The starting design was a 63-residue minibinder set against a bacterial two-component system response regulator, or possibly a single domain of it.

Target sequence: MSAKEKTILIVDDELEVSELFSEMLTLVGFQVRSSHHYQHAIESINTSPPDGIVLDVMMPETSGLEVLNFVRKHPIYRDIPVVIVSSKGFPVDIDNGVKAGANIYLTKPVSFPDLTRAVQNALQASR

Starting binder: DRPVLRLLIALRDNGGLDFEALHHLAETVKLTEEDKQDTRDMVNENMPDYPEEREALFKKLDQ

Predicted structure:
């Protein structure tokens, strides 16, 4: 097996959601890592950059957009595809996520097909 | 040691168990015969009132 699996980092403080997304993405062939806190997410990215990120912007005490800002400002990581998943689905929230540099924005609850398709599409668009 | 069953249970418990998700599973994951039977059992136990959708899914699983 010479094909390299793509690695997805999930950043979400809700353990049950993170586990569900991890199972979904692992079954369709991704390697998956999880971070439940902003600082751990940054450390994880720096240690081993993922091929894509699934990011919840509604984390307590820190906006999840701070992870996105870190990635987009970084000279090496700035093109990593980011899929936002969020319980905030008003047009202004979606627009803010896209303006901050998210490739795709999904509103919770997120279905198995929607999550896997979004991640696959984001990875394909990044070349 | 049964990752498809774990996903099925998680979908059931989180409101994501529907025929679109189950078709996606069948289309994107290589299911063993045990996985197919777990899927059939989950549908029969949790979604009994959808005979046409059940038939279509089971036909796909039997391919």
């Amino acid at each position: 097996m010479s094909a390299k699996e793509k690695t997805i980092l999930i950043v979400d403080d809700e353990l049950e959601v993170s586990e569900l997304f991890s199972e979904m993405l692992t079954l369709v062939g991704f390697q998956v890592r999880s971070s439940h806190h902003y600082q751990h997410a940054i450390e994880s990215i720096n240690t081993s950059p993922p091929d894509g990120i699934v990011l919840d912007v509604m984390m307590p005490e820190t906006s999840g957009l701070e992870v996105l800002n870190f990635v987009r400002k970084h000279p090496i990581y700035r093109d990593i595809p980011v899929v936002i998943v969020s319980s905030k689905g008003f047009p202004v929230d979606i627009d803010n996520g896209v303006k901050a540099g998210a490739n795709i924005y999904l509103t919770k609850p997120v279905s198995f097909p929607d999550l896997t398709r979004a991640v696959q599409n984001a990875l394909q668009a990044s070349r | 040691d049964r990752p498809v069953l774990r996903l099925l249970i998680a979908l059931r418990d989180n409101g994501g168990l529907d025929f679109e998700a189950l078709h996606h599973l069948a289309e994107t994951v290589k299911l063993t015969e045990e996985d197919k039977q777990d899927t059939r059992d989950m549908v029969n136990e949790n979604m009994p009132d959808y005979p046409e959708e059940r038939e279509a899914l089971f036909k796909k699983l039997d391919q």

Nothing here was measured in an experiment: the structures and the effects on binding were all computed.

The binder lay against the target with its first two helices. From helix 1, Pro3 touched the target's Leu27, Arg6 formed a salt bridge with Glu23, Leu7 sat against Met24, Leu27 and Phe112, Leu11 met Phe112, and Asn14 met Leu20.

From helix 2, Ala21, His24 and Leu25 gathered around the target's Phe112. His24 also touched Pro113 and hydrogen-bonded to Thr116, while Glu20 lay on Pro113 and paired with Arg117. In the following loop, Val29 rested on the target's Leu27. This design was the first baseline.

## Mutant 1: L25F

With L25F, predicted binding was far weaker. Leu25 had rested on the target's Phe112, and with phenylalanine there the model could not place the binder reliably. The ring may have been too bulky for the space.

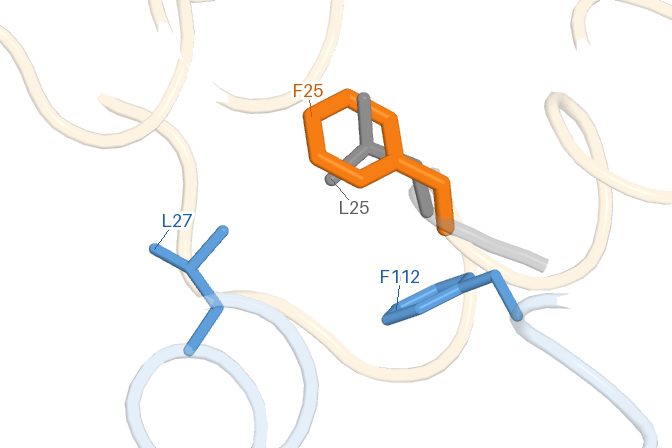
L25F near the target's Leu27 and Phe112, with the old side chain gray, the new one orange and target residues blue. The close-ups each come from a single predicted structure, whose polar contacts are dashed; some don't hold up in repeat predictions, and the text doesn't count them.

## Mutant 2: L25S

L25S made the binder much less likely to bind, by the model, and no dependable arrangement emerged. Small, polar serine probably could not replace leucine's hydrophobic contact with the target's Phe112.

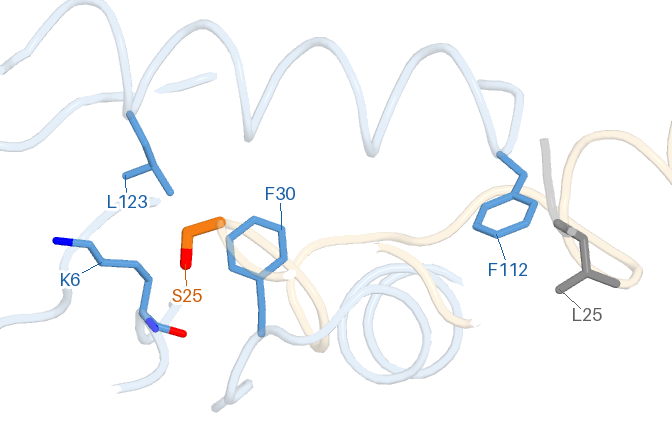
L25S overlaid on the baseline pose, with the target's Lys6, Phe30, Phe112 and Leu123.

## Mutant 3: L25K

L25K was predicted to destabilize the complex severely. The binder's placement was again uncertain, perhaps because lysine brought a charge beside the target's Phe112. Together, these mutants suggested that position 25 needed both leucine's size and its hydrophobicity.

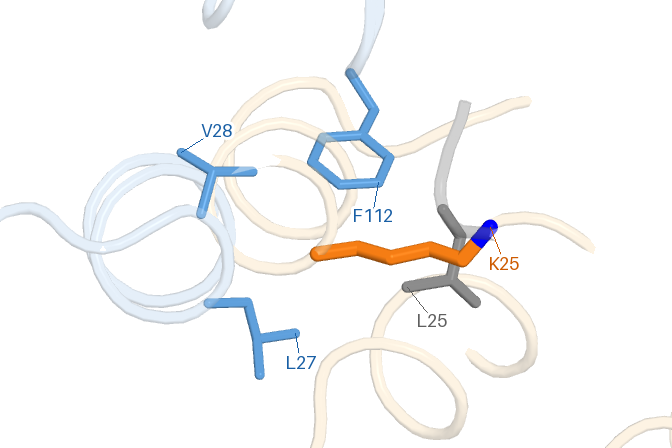
L25K overlaid on the baseline pose, with the target's Leu27, Val28 and Phe112.

## Mutant 4: L7A+H24L

Predicted binding fell sharply with L7A+H24L, leaving no trustworthy pose. Alanine shortened a side chain that had reached the target's Met24, Leu27 and Phe112, and leucine could not keep His24's hydrogen bond to Thr116. Either could have been responsible.

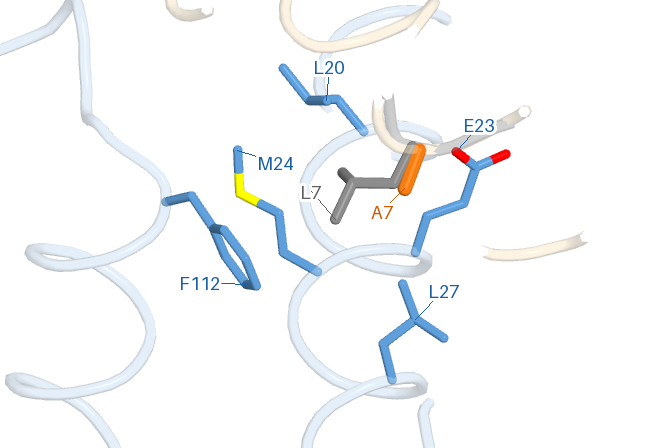
L7A overlaid on the baseline pose, with the target's Leu20, Glu23, Met24, Leu27 and Phe112.

## Mutant 5: R6K+V29L

The R6K+V29L mutant was far less likely to bind, by the model. Both mutations looked conservative, keeping a positive charge for the target's Glu23 and a hydrophobic group for Leu27. Yet no reliable pose was found, and the contacts did not reveal why.

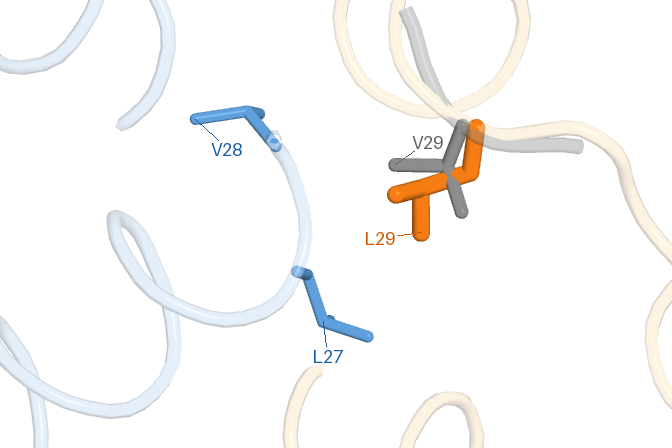
V29L overlaid on the baseline pose, with the target's Leu27 and Val28.

## Mutant 6: R6Y

R6Y weakened predicted binding. Arg6 had lain along the target's Glu23 and paired with its charge, whereas tyrosine only grazed it. Losing the salt bridge was the likely cost.

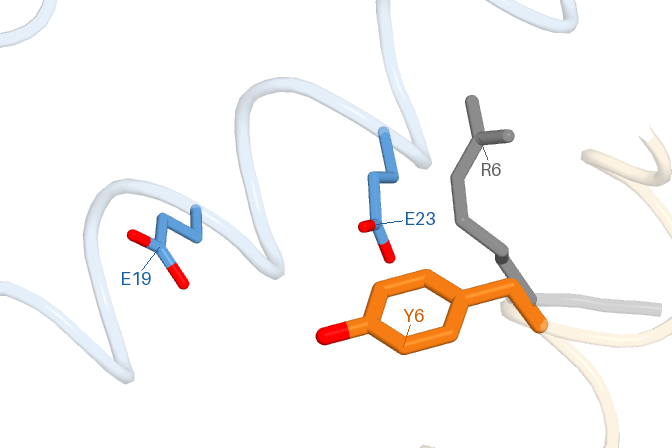
R6Y with the target's Glu19 and Glu23.

## Mutant 7: L7M

L7M was predicted to destabilize the complex. Methionine kept the target's Met24 and Leu27 but exchanged Phe112 for Glu23. Branched leucine seemed better shaped to span this hydrophobic patch.

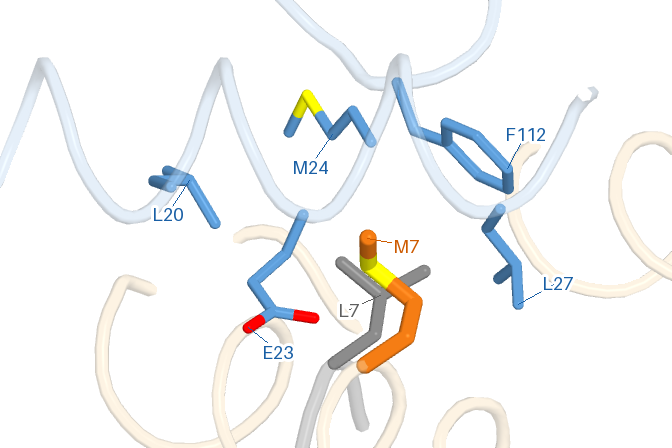
L7M with the target's Leu20, Glu23, Met24, Leu27 and Phe112.

## Mutant 8: A10L

A10L strengthened predicted binding. In helix 1, Ala10 had scarcely reached the target's Leu20, while leucine lay against Glu19, Leu20 and Glu23. It probably filled a gap lined by Leu20 and the carbon stems of the glutamates. The binder's His24 also settled against Thr116. This mutant became the baseline.

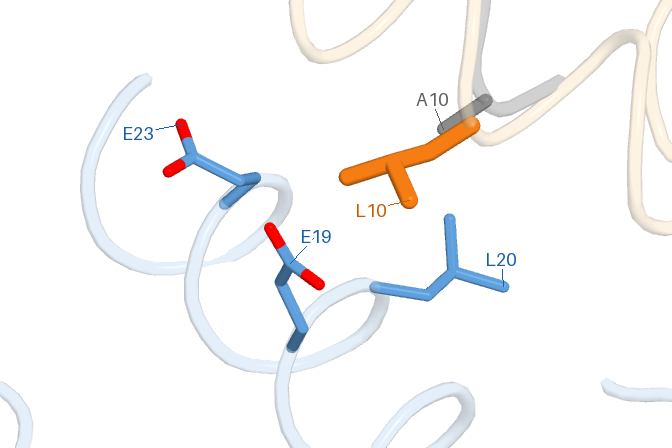
A10L with the target's Glu19, Leu20 and Glu23.

## Mutant 9: R6H+H24V

R6H+H24V was predicted to destabilize the complex greatly, and the model found no convincing pose. Short, mostly neutral histidine was unlikely to keep the salt bridge to the target's Glu23. Valine offered neither a ring for Phe112 and Pro113 nor a hydrogen bond for Thr116. The two effects could not be separated.

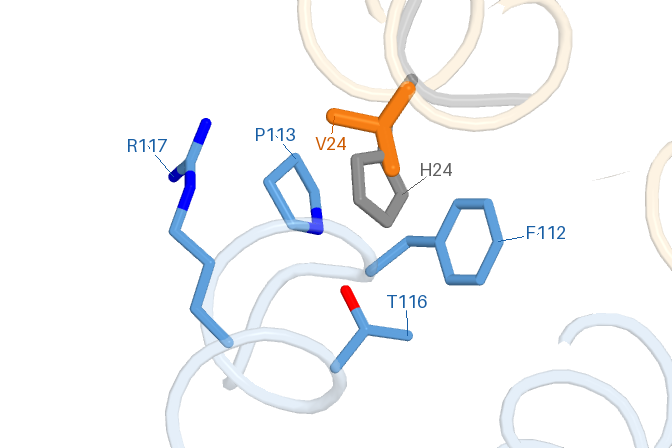
H24V with the target's Phe112, Pro113, Thr116 and Arg117.

## Mutant 10: L10F

With L10F, binding was much less likely, by the model. Phenylalanine kept only the target's Leu20, giving up Glu19 and Glu23. Elsewhere, the binder's Val4, Leu7 and Asn14 lost contact with Leu27, Glu23 and Leu20 respectively, although Ala21 gained Pro113 and Val29 gained Val28. The ring apparently displaced helix 1 where leucine had fitted.

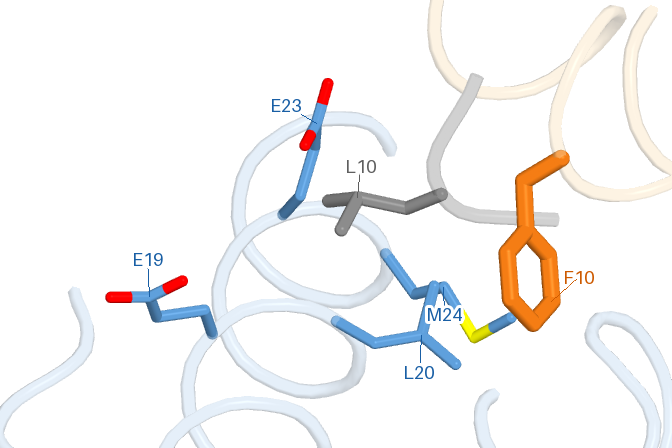
L10F with the target's Glu19, Leu20, Glu23 and Met24.

## Mutant 11: N14Q+H24F

N14Q+H24F was predicted to stabilize the complex. Like Asn14, Gln14 touched the target's Glu16 and Leu20 and hydrogen-bonded to Glu16, now through that residue's backbone. Phe24 gave up the hydrogen bond to Thr116 but still covered Phe112, Pro113 and Thr116, a surface plausibly suited to a nonpolar ring. Neither mutation could be credited alone, and both joined Leu10 in the baseline.

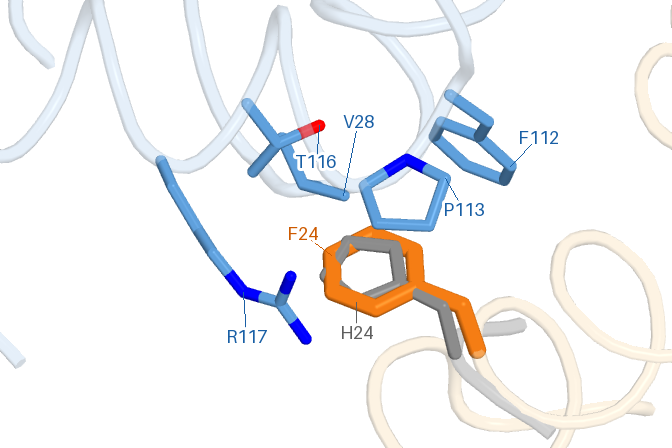
H24F with the target's Val28, Phe112, Pro113, Thr116 and Arg117.

## Mutant 12: F24L

Predicted binding was far weaker after F24L. The contacts with the target's Phe112, Pro113 and Thr116 gave way to an uncertain pose. Since histidine and phenylalanine had both supported an interface, a flat ring seemed to matter more than hydrophobicity alone.

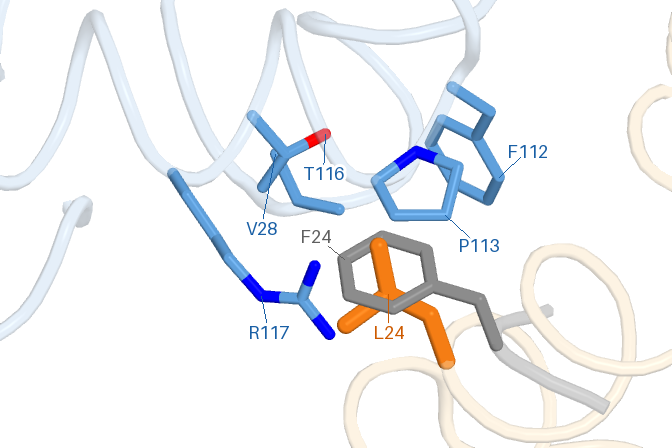
F24L with the target's Val28, Phe112, Pro113, Thr116 and Arg117.

## Mutant 13: G16M

G16M left the binder less likely to bind, by the model. Gly16, in the loop after helix 1, had made no lasting contact. Methionine reached the target's Leu20, but the binder's Gln14 stopped packing against Glu16 and Leu20. The new side chain may have crowded Gln14, or the turn may have needed glycine's flexibility.

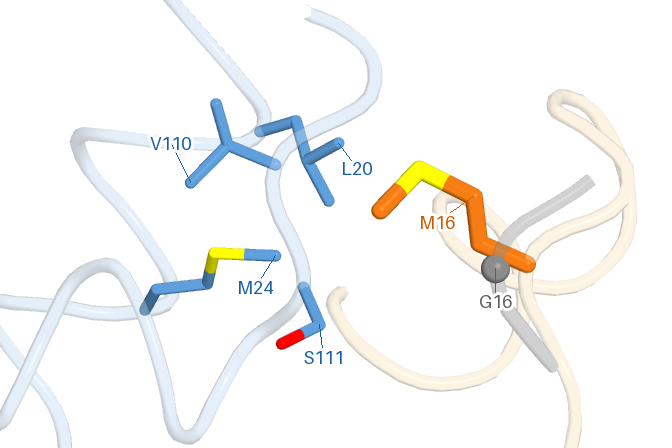
G16M with the target's Leu20, Met24, Val110 and Ser111.

## Mutant 14: D13E+Q14H

D13E+Q14H left predicted binding about the same. Position 13 stayed clear of the target. His14 still touched the target's Glu16 and Leu20 without the backbone hydrogen bond, and the binder's Leu11 slipped off Leu20. That bond therefore seemed dispensable here, and the baseline was kept.

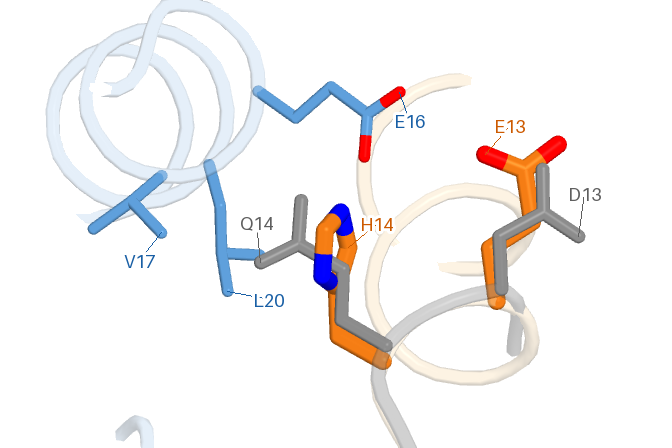
Q14H and D13E with the target's Glu16, Val17 and Leu20.

## Mutant 15: G16M+H23F

For G16M+H23F, predicted binding was weaker. Met16 again met the target's Leu20, and the binder's Gln14 again lost its packing against Glu16. Position 23, in helix 2, made no persistent contact with either side chain, so G16M was the likelier cause.

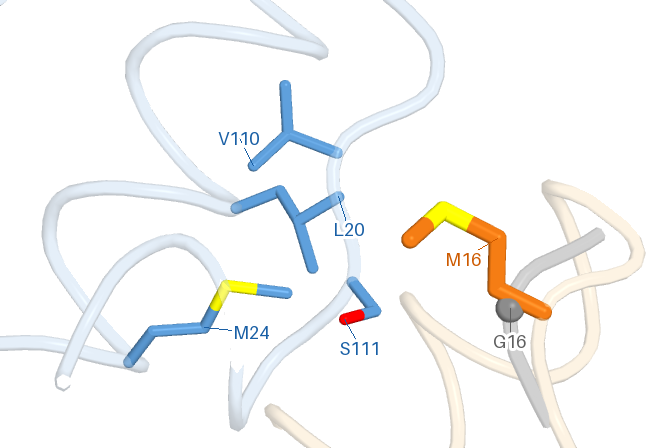
G16M with the target's Leu20, Met24, Val110 and Ser111.

## Mutant 16: E55K

E55K was predicted to leave the stability of the complex essentially unchanged. The charge reversal lay in helix 4, where neither side chain engaged the target. It was not carried forward.

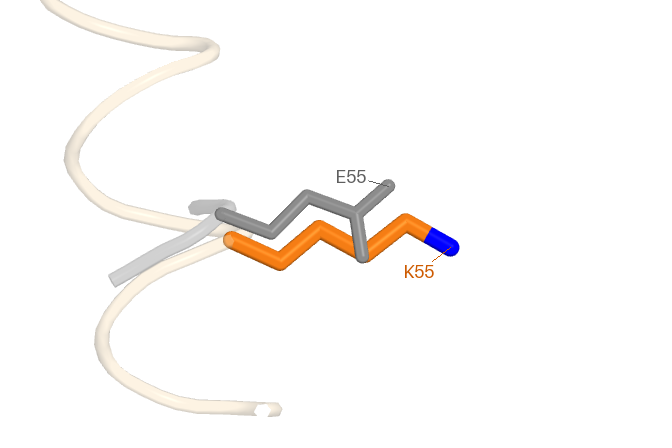
E55K, with no target residue near enough to draw.

## Mutant 17: A21N

A21N made binding more likely, by the model. In the baseline, Ala21 had only brushed the target's Phe112 and Pro113. Asparagine rested on Phe112 and hydrogen-bonded to its backbone. That bond may have outweighed two other changes: the binder's Leu7 lost Met24, and its Glu20 came near the like-charged Asp114. This mutant became the baseline.

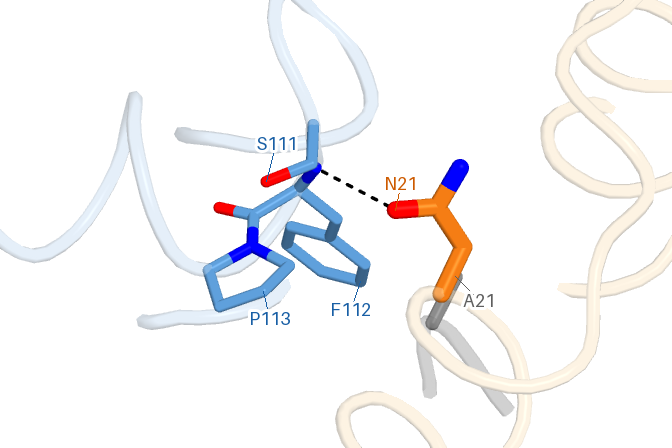
A21N with the target's Ser111, Phe112 and Pro113.

## The design as a whole

The best design carried A10L+N14Q+A21N+H24F. Its predicted binding was far stronger than the starting design's, and its interface was modelled with confidence.

Final binder: DRPVLRLLILLRDQGGLDFENLHFLAETVKLTEEDKQDTRDMVNENMPDYPEEREALFKKLDQ

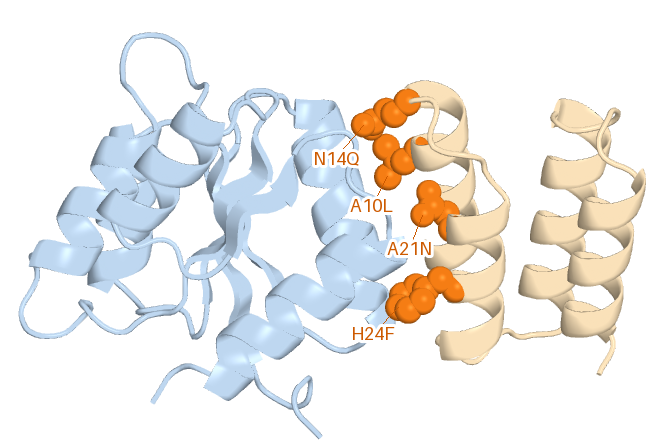
The final complex, with the target pale blue, the binder pale orange and side chains that differ from the start as orange spheres.

## What the target wanted

The predictions favored a closely fitted hydrophobic interface across the target's Leu20, Leu27 and Phe112. On binder helix 1, that meant leucine at position 7 for Leu27 and Phe112, and leucine at 10 for Leu20 and its flanking glutamates. On helix 2, it meant an aromatic ring at 24 against Phe112, Pro113 and Thr116, and leucine at 25.

Polar contacts complemented this core: arginine at binder position 6 for the target's Glu23, asparagine at 21 for the backbone of Phe112, and a polar side chain such as glutamine at 14 beside Glu16.

The predictions argued against phenylalanine at binder positions 10 and 25, serine or lysine at 25, leucine at 24, tyrosine at 6, and methionine at 7 or in place of Gly16. Larger side chains were favored where they appeared to fill a gap or reach a hydrogen-bonding partner without crowding their neighbors.